# A nanobody on the helical face of a TfoX/Sxy protein

A tryptophan sits among leucine, alanine and a rim of charged side chains on one helical face of our target, a TfoX/Sxy family protein from Alphaproteobacteria. The binder that covers it is a nanobody. Every structure and outcome here is a computational prediction, and nothing was measured.

Target sequence: MASPLSEDLAERIRAVLAGTGSLREVRMFGGLCFMLNGNMVAGTSKRGFLVRVGKDQHARALMRPDARSMEMSGRPMQGYVLVDPPPRDEQTLRDWLDLAVAFVKTLPPKPARSMQRRTL

Starting nanobody: DVQLQASGGGSVQAGGSLRLSCVASQNISNFLIMGWYRQVPGSQRERVALIAGSLTSYAGSVEGRFTISRDNAKNSIYLQMNNLKPEDSAVYYCRAEGRGVYWGQGTQVTVSS

A model of the two together, with the target as the first chain:
């Protein structure tokens, strides 16, 4: 059964990211995404652990046998990696998330209220 | 088969500096993440610093005092530790993540008051 493992992954991500700046959780198609200042950091999906590593890290991230490029509507998303199965080792999970946070902190913030107004 | 060998530990008085080295048996430019962890007896290992490409990240307790760096020609990463405090005393381990996860054997750092 995969349901308890998906809830476990979300709790593990939440625990690692506790205390990180303007963190918001957003339910997106297919999973739960963690946003830092309006930029996605990581998330859960039906197929595993989603993490934003950035374009410059993407090729090295894919050297892991359990990692592949994230696709959205059949289109590859540069800098987004899906890890399946999610890391069981807590240090590995923390390292992925620390990398993702370090990368996302290089990006300009996105206003969440602007996005919400557009959808309304 | 990746081996990581950490060195540079030792004893120093508070306020002093040490530089740790970690040499890999393979080309380090292929690792996604390398970094330093530390552990005191009875506690879990905690992340100290990581480096991935040009990105670095530090634990809050060491930020501004420690600097991680990489020298691909020597297949090494380093941890420059300045303004050391007694609470920095621990065994320091290097870690690399690429096709698998690899740990070094550790090097003892002891900071006396």
């Amino acid at each position: 059964m995969a349901s308890p493992l998906s809830e476990d992954l979300a709790e593990r991500i939440r625990a690692v990211l506790a205390g990180t700046g303007s963190l918001r959780e957003v339910r997106m198609f297919g999973g739960l995404c963690f946003m830092l200042n309006g930029n996605m950091v990581a998330g859960t999906s039906k197929r595993g652990f989603l993490v934003r590593v950035g374009k410059d890290q993407h090729a090295r991230a894919l050297m892991r046998p359990d990692a592949r490029s994230m696709e959205m509507s059949g289109r590859p998303m540069q800098g987004y990696v899906l890890v399946d199965p999610p890391p069981r080792d807590e240090q590995t999970l923390r390292d992925w998330l620390d990398l993702a946070v370090a990368f996302v902190k290089t990006l300009p913030p996105k206003p969440a209220r602007s996005m919400q107004r557009r959808t309304l | 088969d990746v081996q990581l060998q950490a060195s540079g530990g030792g004893s120093v008085q508070a306020g002093g500096s040490l530089r740790l080295s970690c040499v890999a048996s393979q080309n380090i430019s292929n690792f996604l993440i390398m970094g330093w962890y530390r552990q005191v007896p009875g506690s879990q290992r905690e992340r100290v610093a990581l480096i991935a490409g040009s990105l670095t990240s530090y634990a809050g307790s060491v930020e501004g005092r420690f600097t991680i760096s990489r020298d691909n020609a020597k297949n090494s990463i380093y941890l420059q530790m300045n303004n050391l405090k007694p609470e920095d005393s621990a065994v320091y381990y290097c870690r690399a993540e690429g096709r698998g996860v690899y740990w070094g054997q550790g090097t003892q750092v002891t900071v006396s008051s």

Residues are numbered sequentially along each chain, without an antibody numbering scheme. Swaps are always in the binder, and each mutant is compared with the parent, the best design up to that point.

The tryptophan is the target's W96. In the starting model, binder L32 rests against it and the target's R60, A61 and L99. Binder L55 reaches the target's A102 and F103, while binder R47 and R95 form salt bridges with target aspartates.

## The hydrophobic patch and its rim

Following L32G in CDR1 and R95N in CDR3, the complex is predicted to be far less stable, and no reliable pose emerges. Glycine removes the side chain that covers the target's W96 and L99. Asparagine lacks the charge and reach with which arginine pairs with the target's D89 and D95. Either loss could be responsible.

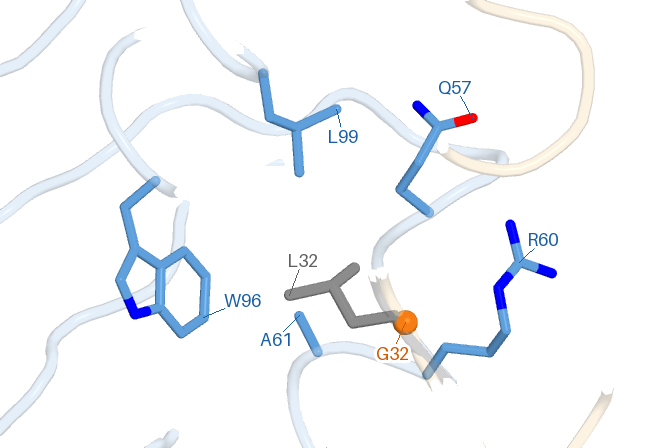
L32G overlaid on the parent's pose near target R60, A61, W96 and L99, with the old side chain gray, the new one orange and target residues blue. These views use one predicted model apiece and draw its polar contacts as dashes; some don't hold up in repeat predictions, and the text doesn't count them.

With N30I in CDR1 and L55H in CDR2, the binder is predicted to roughly match the parent, though in a different pose. Position 30 loses its contact with the target's M63. Position 55 leaves the target's Q57, A102 and F103 to lie against R60 and M63, hydrogen bonding to the arginine. One set of contacts seems to be traded for another, and the parent stays.

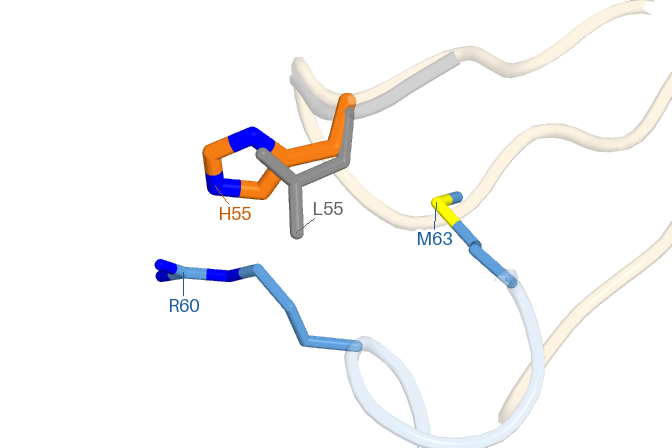
L55H beside target R60 and M63, with the old binder overlaid on the new pose.

Due to F31D in CDR1 and L50E in CDR2, the modelled interaction is badly undermined, leaving no dependable pose. Binder F31 only grazes the target's R60, but L50 lies against the target's D98. A charge may be hard to accommodate in that close contact, particularly an acid facing another acid.

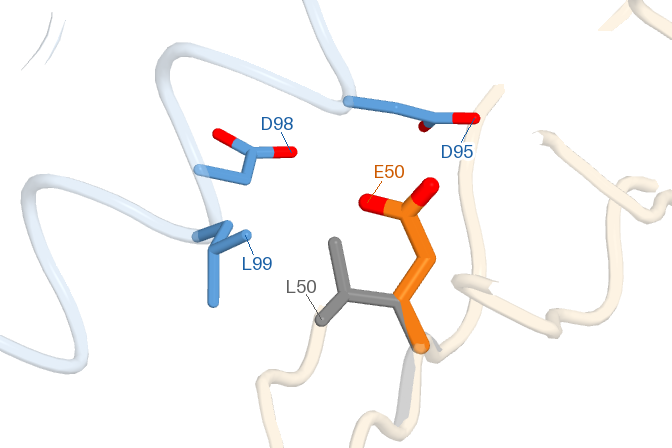
L50E overlaid on the parent's pose near target D95, D98 and L99.

A52Q in CDR2 and G98Q in CDR3 appear to impair predicted binding severely, and the model cannot place the binder with confidence. Binder A52 fits against the target's L99, where a longer, polar glutamine may not have room. Binder G98 only brushes the target's R64, though replacing a glycine can also restrict a loop's shape.

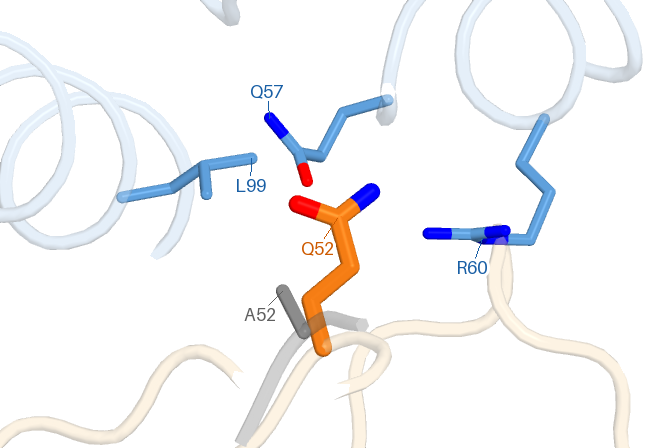
A52Q overlaid on the parent's pose near target Q57, R60 and L99.

Following S57A in CDR2 and R99P in CDR3, the computed complex is much less stable, with no trustworthy pose. Both original residues are peripheral: binder S57 skims the target's D98 and A102, and binder R99 skims its M63 and P65. Such light contacts do not explain the result, although proline could distort the CDR3 backbone.

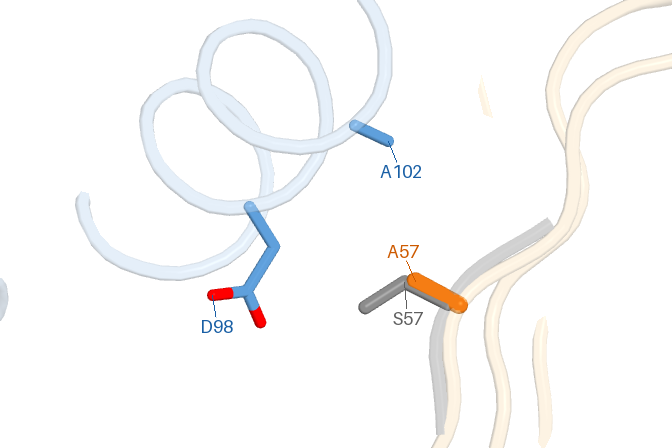
S57A overlaid on the parent's pose near target D98 and A102.

## CDR2 and the target's helices

With G53D in CDR2 and V101A in CDR3, the binder is predicted to outbind the parent, and both swaps carry forward. Position 53, which lightly touched the target's Q57 and R60, now puts an acid near the target's D56, hardly an obvious benefit. The smaller alanine gives up a faint contact with the target's R64. The gain may be indirect, as new hydrogen bonds link binder S29's backbone to target R60 and binder E97 to target T92.

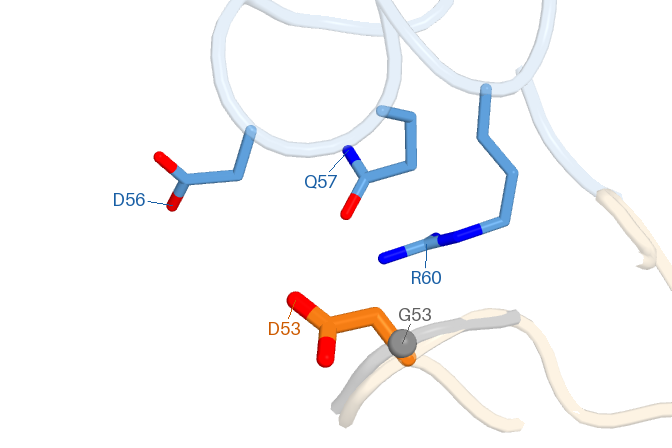
G53D beside target D56, Q57 and R60.

Due to I33S in CDR1 and L55I in CDR2, the predicted interaction is greatly weakened. Serine gives up isoleucine's packing against the target's D95 and L99. Binder I55 keeps the target's A102 and F103 but loses Q57, and binder E97's hydrogen bond to target T92 disappears. These losses may add up in this parent, but the mutant cannot show that either swap is harmful alone.

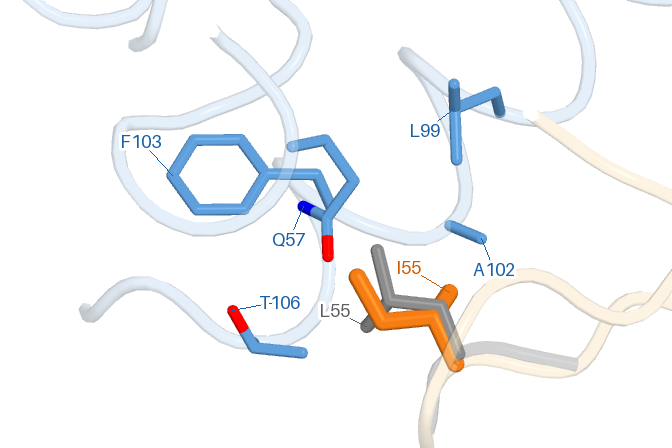
L55I beside target Q57, L99, A102, F103 and T106.

S57D in CDR2 and G98T in CDR3 appear to impair binding heavily in the model, and the binder relocates. Both positions were at the edge of the interface. Now binder D57 meets the target's M28 and F29, hydrogen bonding to the latter's backbone, while binder T98's backbone bonds to target R24. An acid near the target's D98 may disfavor the original pose.

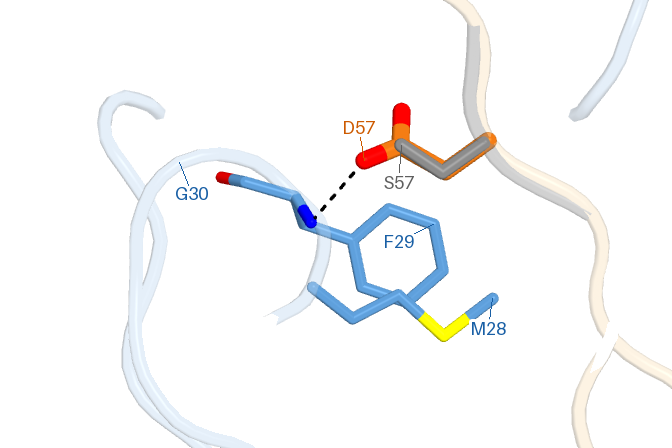
S57D beside target M28, F29 and G30, with the old binder overlaid on the new pose.

Following S29L in CDR1 and L50K in CDR2, the complex is expected to be far less stable, and no convincing pose remains. In the parent, binder S29's backbone bonds to the target's R60 and L50 rests on the target's D98. Lysine might seem a natural partner for that aspartate, yet mutants with either charge at position 50 fare badly. The spot may need a compact nonpolar group, though each came with a second swap.

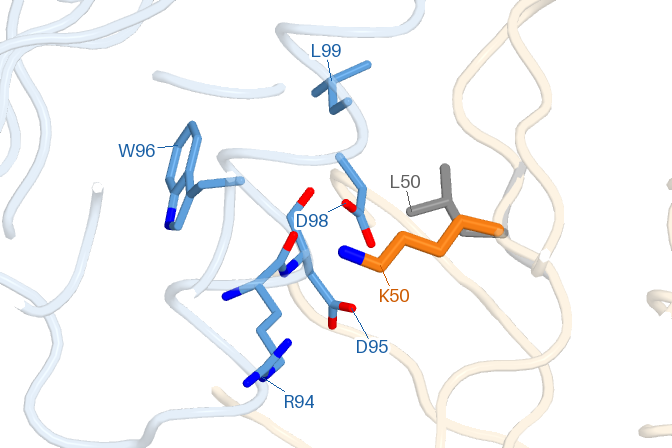
L50K overlaid on the parent's pose near target D95, D98 and L99.

## CDR3 and the charged edge

With F31L in CDR1 and R95K in CDR3, the binder is predicted to underperform the parent by a wide margin. Position 31 still just brushes the target's R60. Lysine keeps the salt bridge to target D95 but loses arginine's contacts with D89, Q91 and T92, and binder L32, Y37 and E97 also shed contacts. Charge alone may be insufficient here, since arginine's broad, flat tip can engage several neighbors at once.

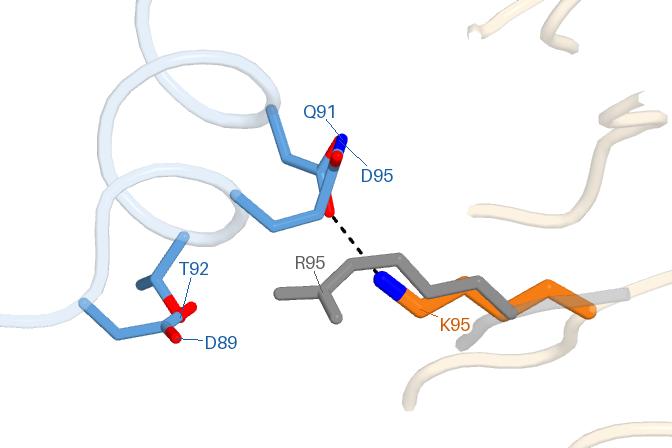
R95K beside target D89, Q91, T92 and D95.

Due to L55I in CDR2 and E97T in CDR3, the predicted interaction is reinforced, and this mutant becomes the parent. Binder E97 formed a salt bridge with the target's R64 but also sat near the acidic D89 and D95. Threonine lies against that arginine and hydrogen bonds to target D95, plausibly relieving repulsion. Binder I55 again holds the target's A102 and F103. New hydrogen bonds join binder S54 to target Q57 and binder G98's backbone to target R64, although binder R95 lets go of target D89 and T92.

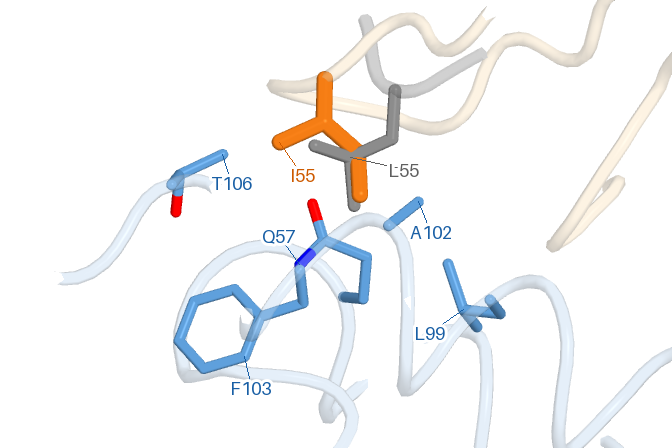
L55I beside target Q57, L99, A102, F103 and T106.

I33Y in CDR1 and R95T in CDR3 appear to damage predicted binding severely, leaving the pose uncertain. Tyrosine may be too bulky where isoleucine meets the target's D95 and L99. Threonine cannot replace arginine's salt bridge to target D95 and probably falls short of Q91. Every mutant that replaces binder R95 does poorly, which suggests that it matters.

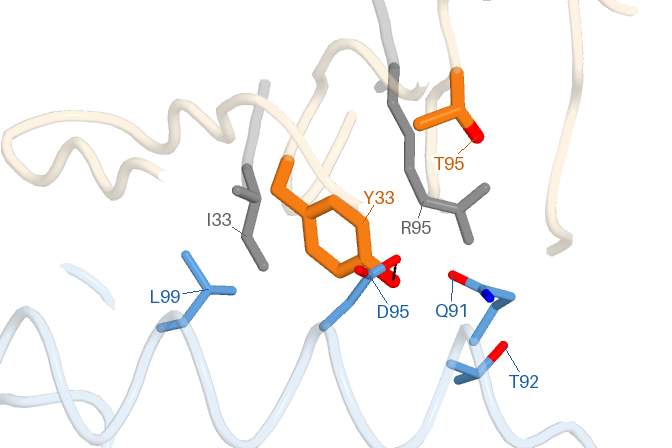
I33Y and R95T near target Q91, T92, D95 and L99.

Following T97D and G100Q, both in CDR3, the modelled complex is much less stable. Aspartate restores a salt bridge to the target's R64, but also brings back a negative charge beside the target's D95. The backbones at binder positions 99 and 100 lose their hydrogen bonds to that same arginine. Repulsion, a reshaped loop or both could outweigh the new ion pair.

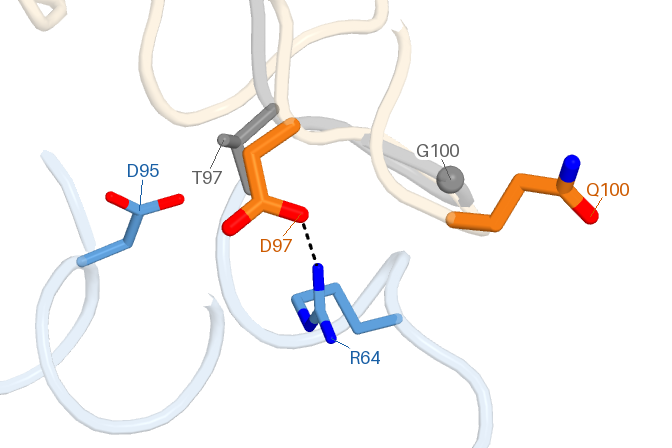
T97D and G100Q near target R64 and D95.

## The loops around the two arginines

With N30D and I33S in CDR1, the binder is predicted to outbind the parent, and both swaps are kept. The contacts offer little explanation. Binder D30 only grazes the target's R60, though its charge may suit that neighbor, and S33 again makes no lasting contact. Binder T97 trades its hydrogen bond with target D95 for packing, and S54 loses its bonds to target Q57. I33S and L55I, which fared so badly together earlier, now coexist in the parent, so their effect seems to depend on the surrounding sequence.

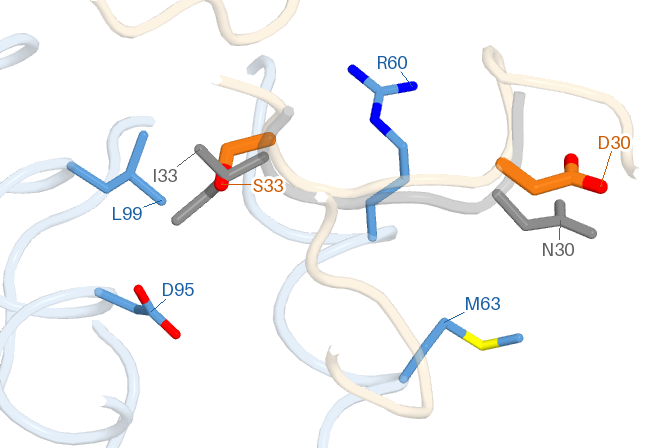
I33S and N30D near target R60, M63, D95 and L99.

Due to S29W in CDR1 and D53M in CDR2, the computed interaction is severely undermined, and no clear pose survives. In this parent, binder D53 forms a salt bridge with the target's R60 despite the nearby D56, and methionine cannot do that. Tryptophan also adds considerable bulk where serine only skimmed the same arginine.

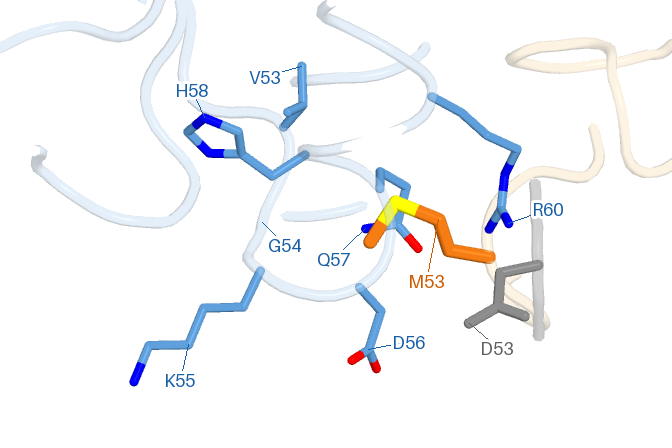
D53M overlaid on the parent's pose near target D56, Q57 and R60.

T97L and R99M in CDR3 appear to impair binding in the prediction. Leucine contacts the target's R64 and D95 as threonine did, and methionine remains as peripheral as arginine was. Some contacts form elsewhere, but binder L32, I55 and S57 lose their packing on target R64, T106 and A102, respectively. The larger, greasier leucine may nudge the binder out of its seat.

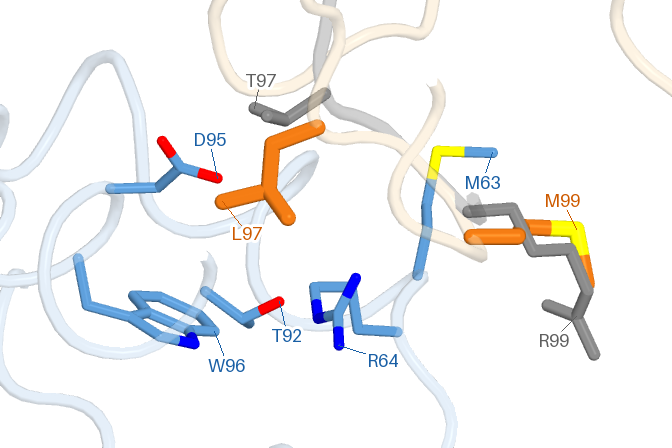
T97L and R99M near target M63, R64, T92, D95 and W96.

Following S29M in CDR1 and L50F in CDR2, the complex is predicted to be less stable. Methionine, like serine, hardly meets the target's R60. Phenylalanine extends position 50's contact from the target's D98 to L99 and A102, but binder L32 loses the target's Q57 and W96. The ring may gain its own contacts at the expense of a more central one.

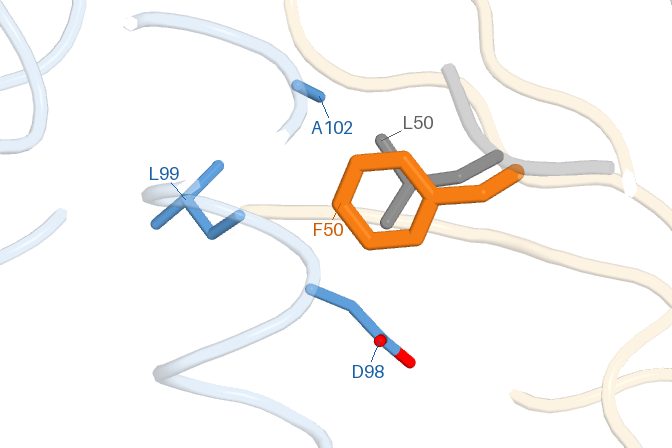
L50F beside target D98, L99 and A102.

With S57L in CDR2 and G98Q in CDR3, the binder is expected to do about as well as the parent, which stays. Leucine spreads from the target's A102 onto D98, V101 and K105. Position 98 loses its backbone hydrogen bond to target R64, but binder R99 and G100 take over that role. Glutamine is tolerated here, which points toward A52Q in the earlier pairing, although the parent has since changed.

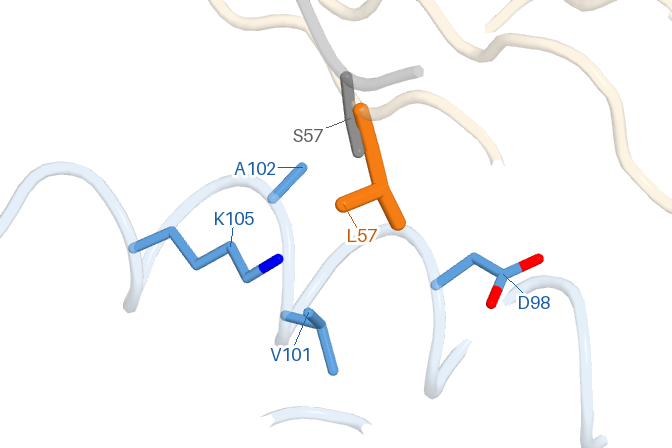
S57L beside target D98, V101, A102 and K105.

Due to S29G in CDR1 and D53E in CDR2, the modelled interaction is essentially undisturbed, and the parent is retained. Glutamate preserves the salt bridge to the target's R60, lies against D56 and makes a backbone hydrogen bond to Q57. Binder G29's backbone bonds to target R60, while I55 slips off target T106. Either acid seems to serve at position 53.

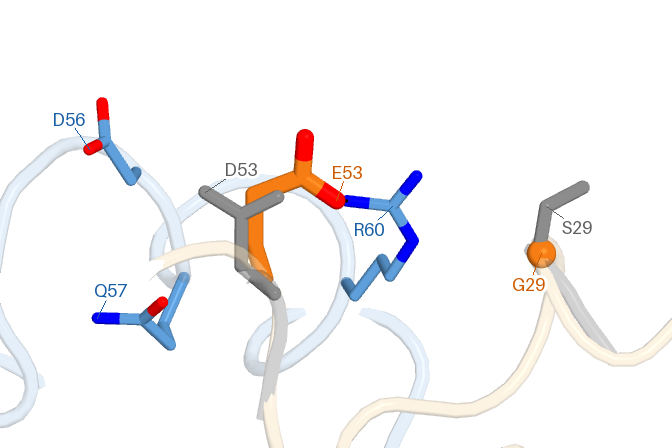
D53E and S29G near target D56, Q57 and R60.

## What this target wants

The best design carries N30D, I33S, G53D, L55I, E97T and V101A. It is predicted to bind far better than the starting nanobody, with a confidently modelled interface.

Final nanobody: DVQLQASGGGSVQAGGSLRLSCVASQNISDFLSMGWYRQVPGSQRERVALIADSITSYAGSVEGRFTISRDNAKNSIYLQMNNLKPEDSAVYYCRATGRGAYWGQGTQVTVSS

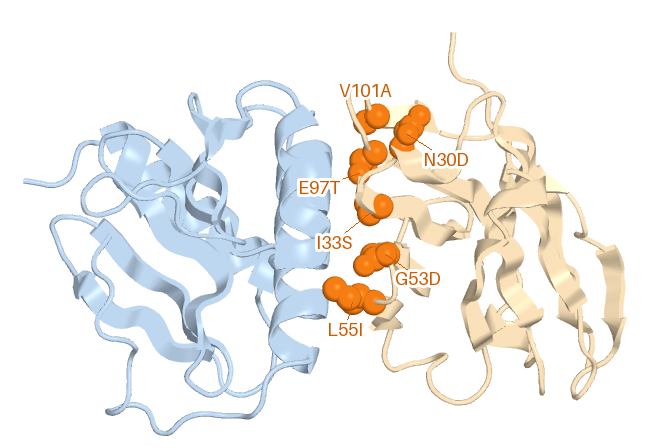
The whole final complex, with the target pale blue, the binder pale orange and the side chains that differ from the start as orange spheres.

Because the swaps came in pairs, preferences at single positions remain inferences. The predictions favor medium-sized nonpolar side chains at the center: binder L32 over the target's W96 and L99, L50 against the target's D98, and I55 on its A102, F103 and T106.

Around that core, they favor matched charges. Binder R47 pairs with target D98, binder R95 with target D95, and an acid at binder position 53 with target R60. Position 97, between the target's R64 and D95, does best with small, neutral threonine, while the CDR3 backbone supplies hydrogen bonding to that arginine. Binder Y37 and W103 add framework contacts with the target's Q91.

The predictions argue against stripping the side chain from binder position 32, replacing R95 even with lysine, putting a charge or a ring at 50, or placing an acid at 97. They also favor keeping positions 29, 33 and 52 small, since every mutant that adds bulk there falls behind its parent.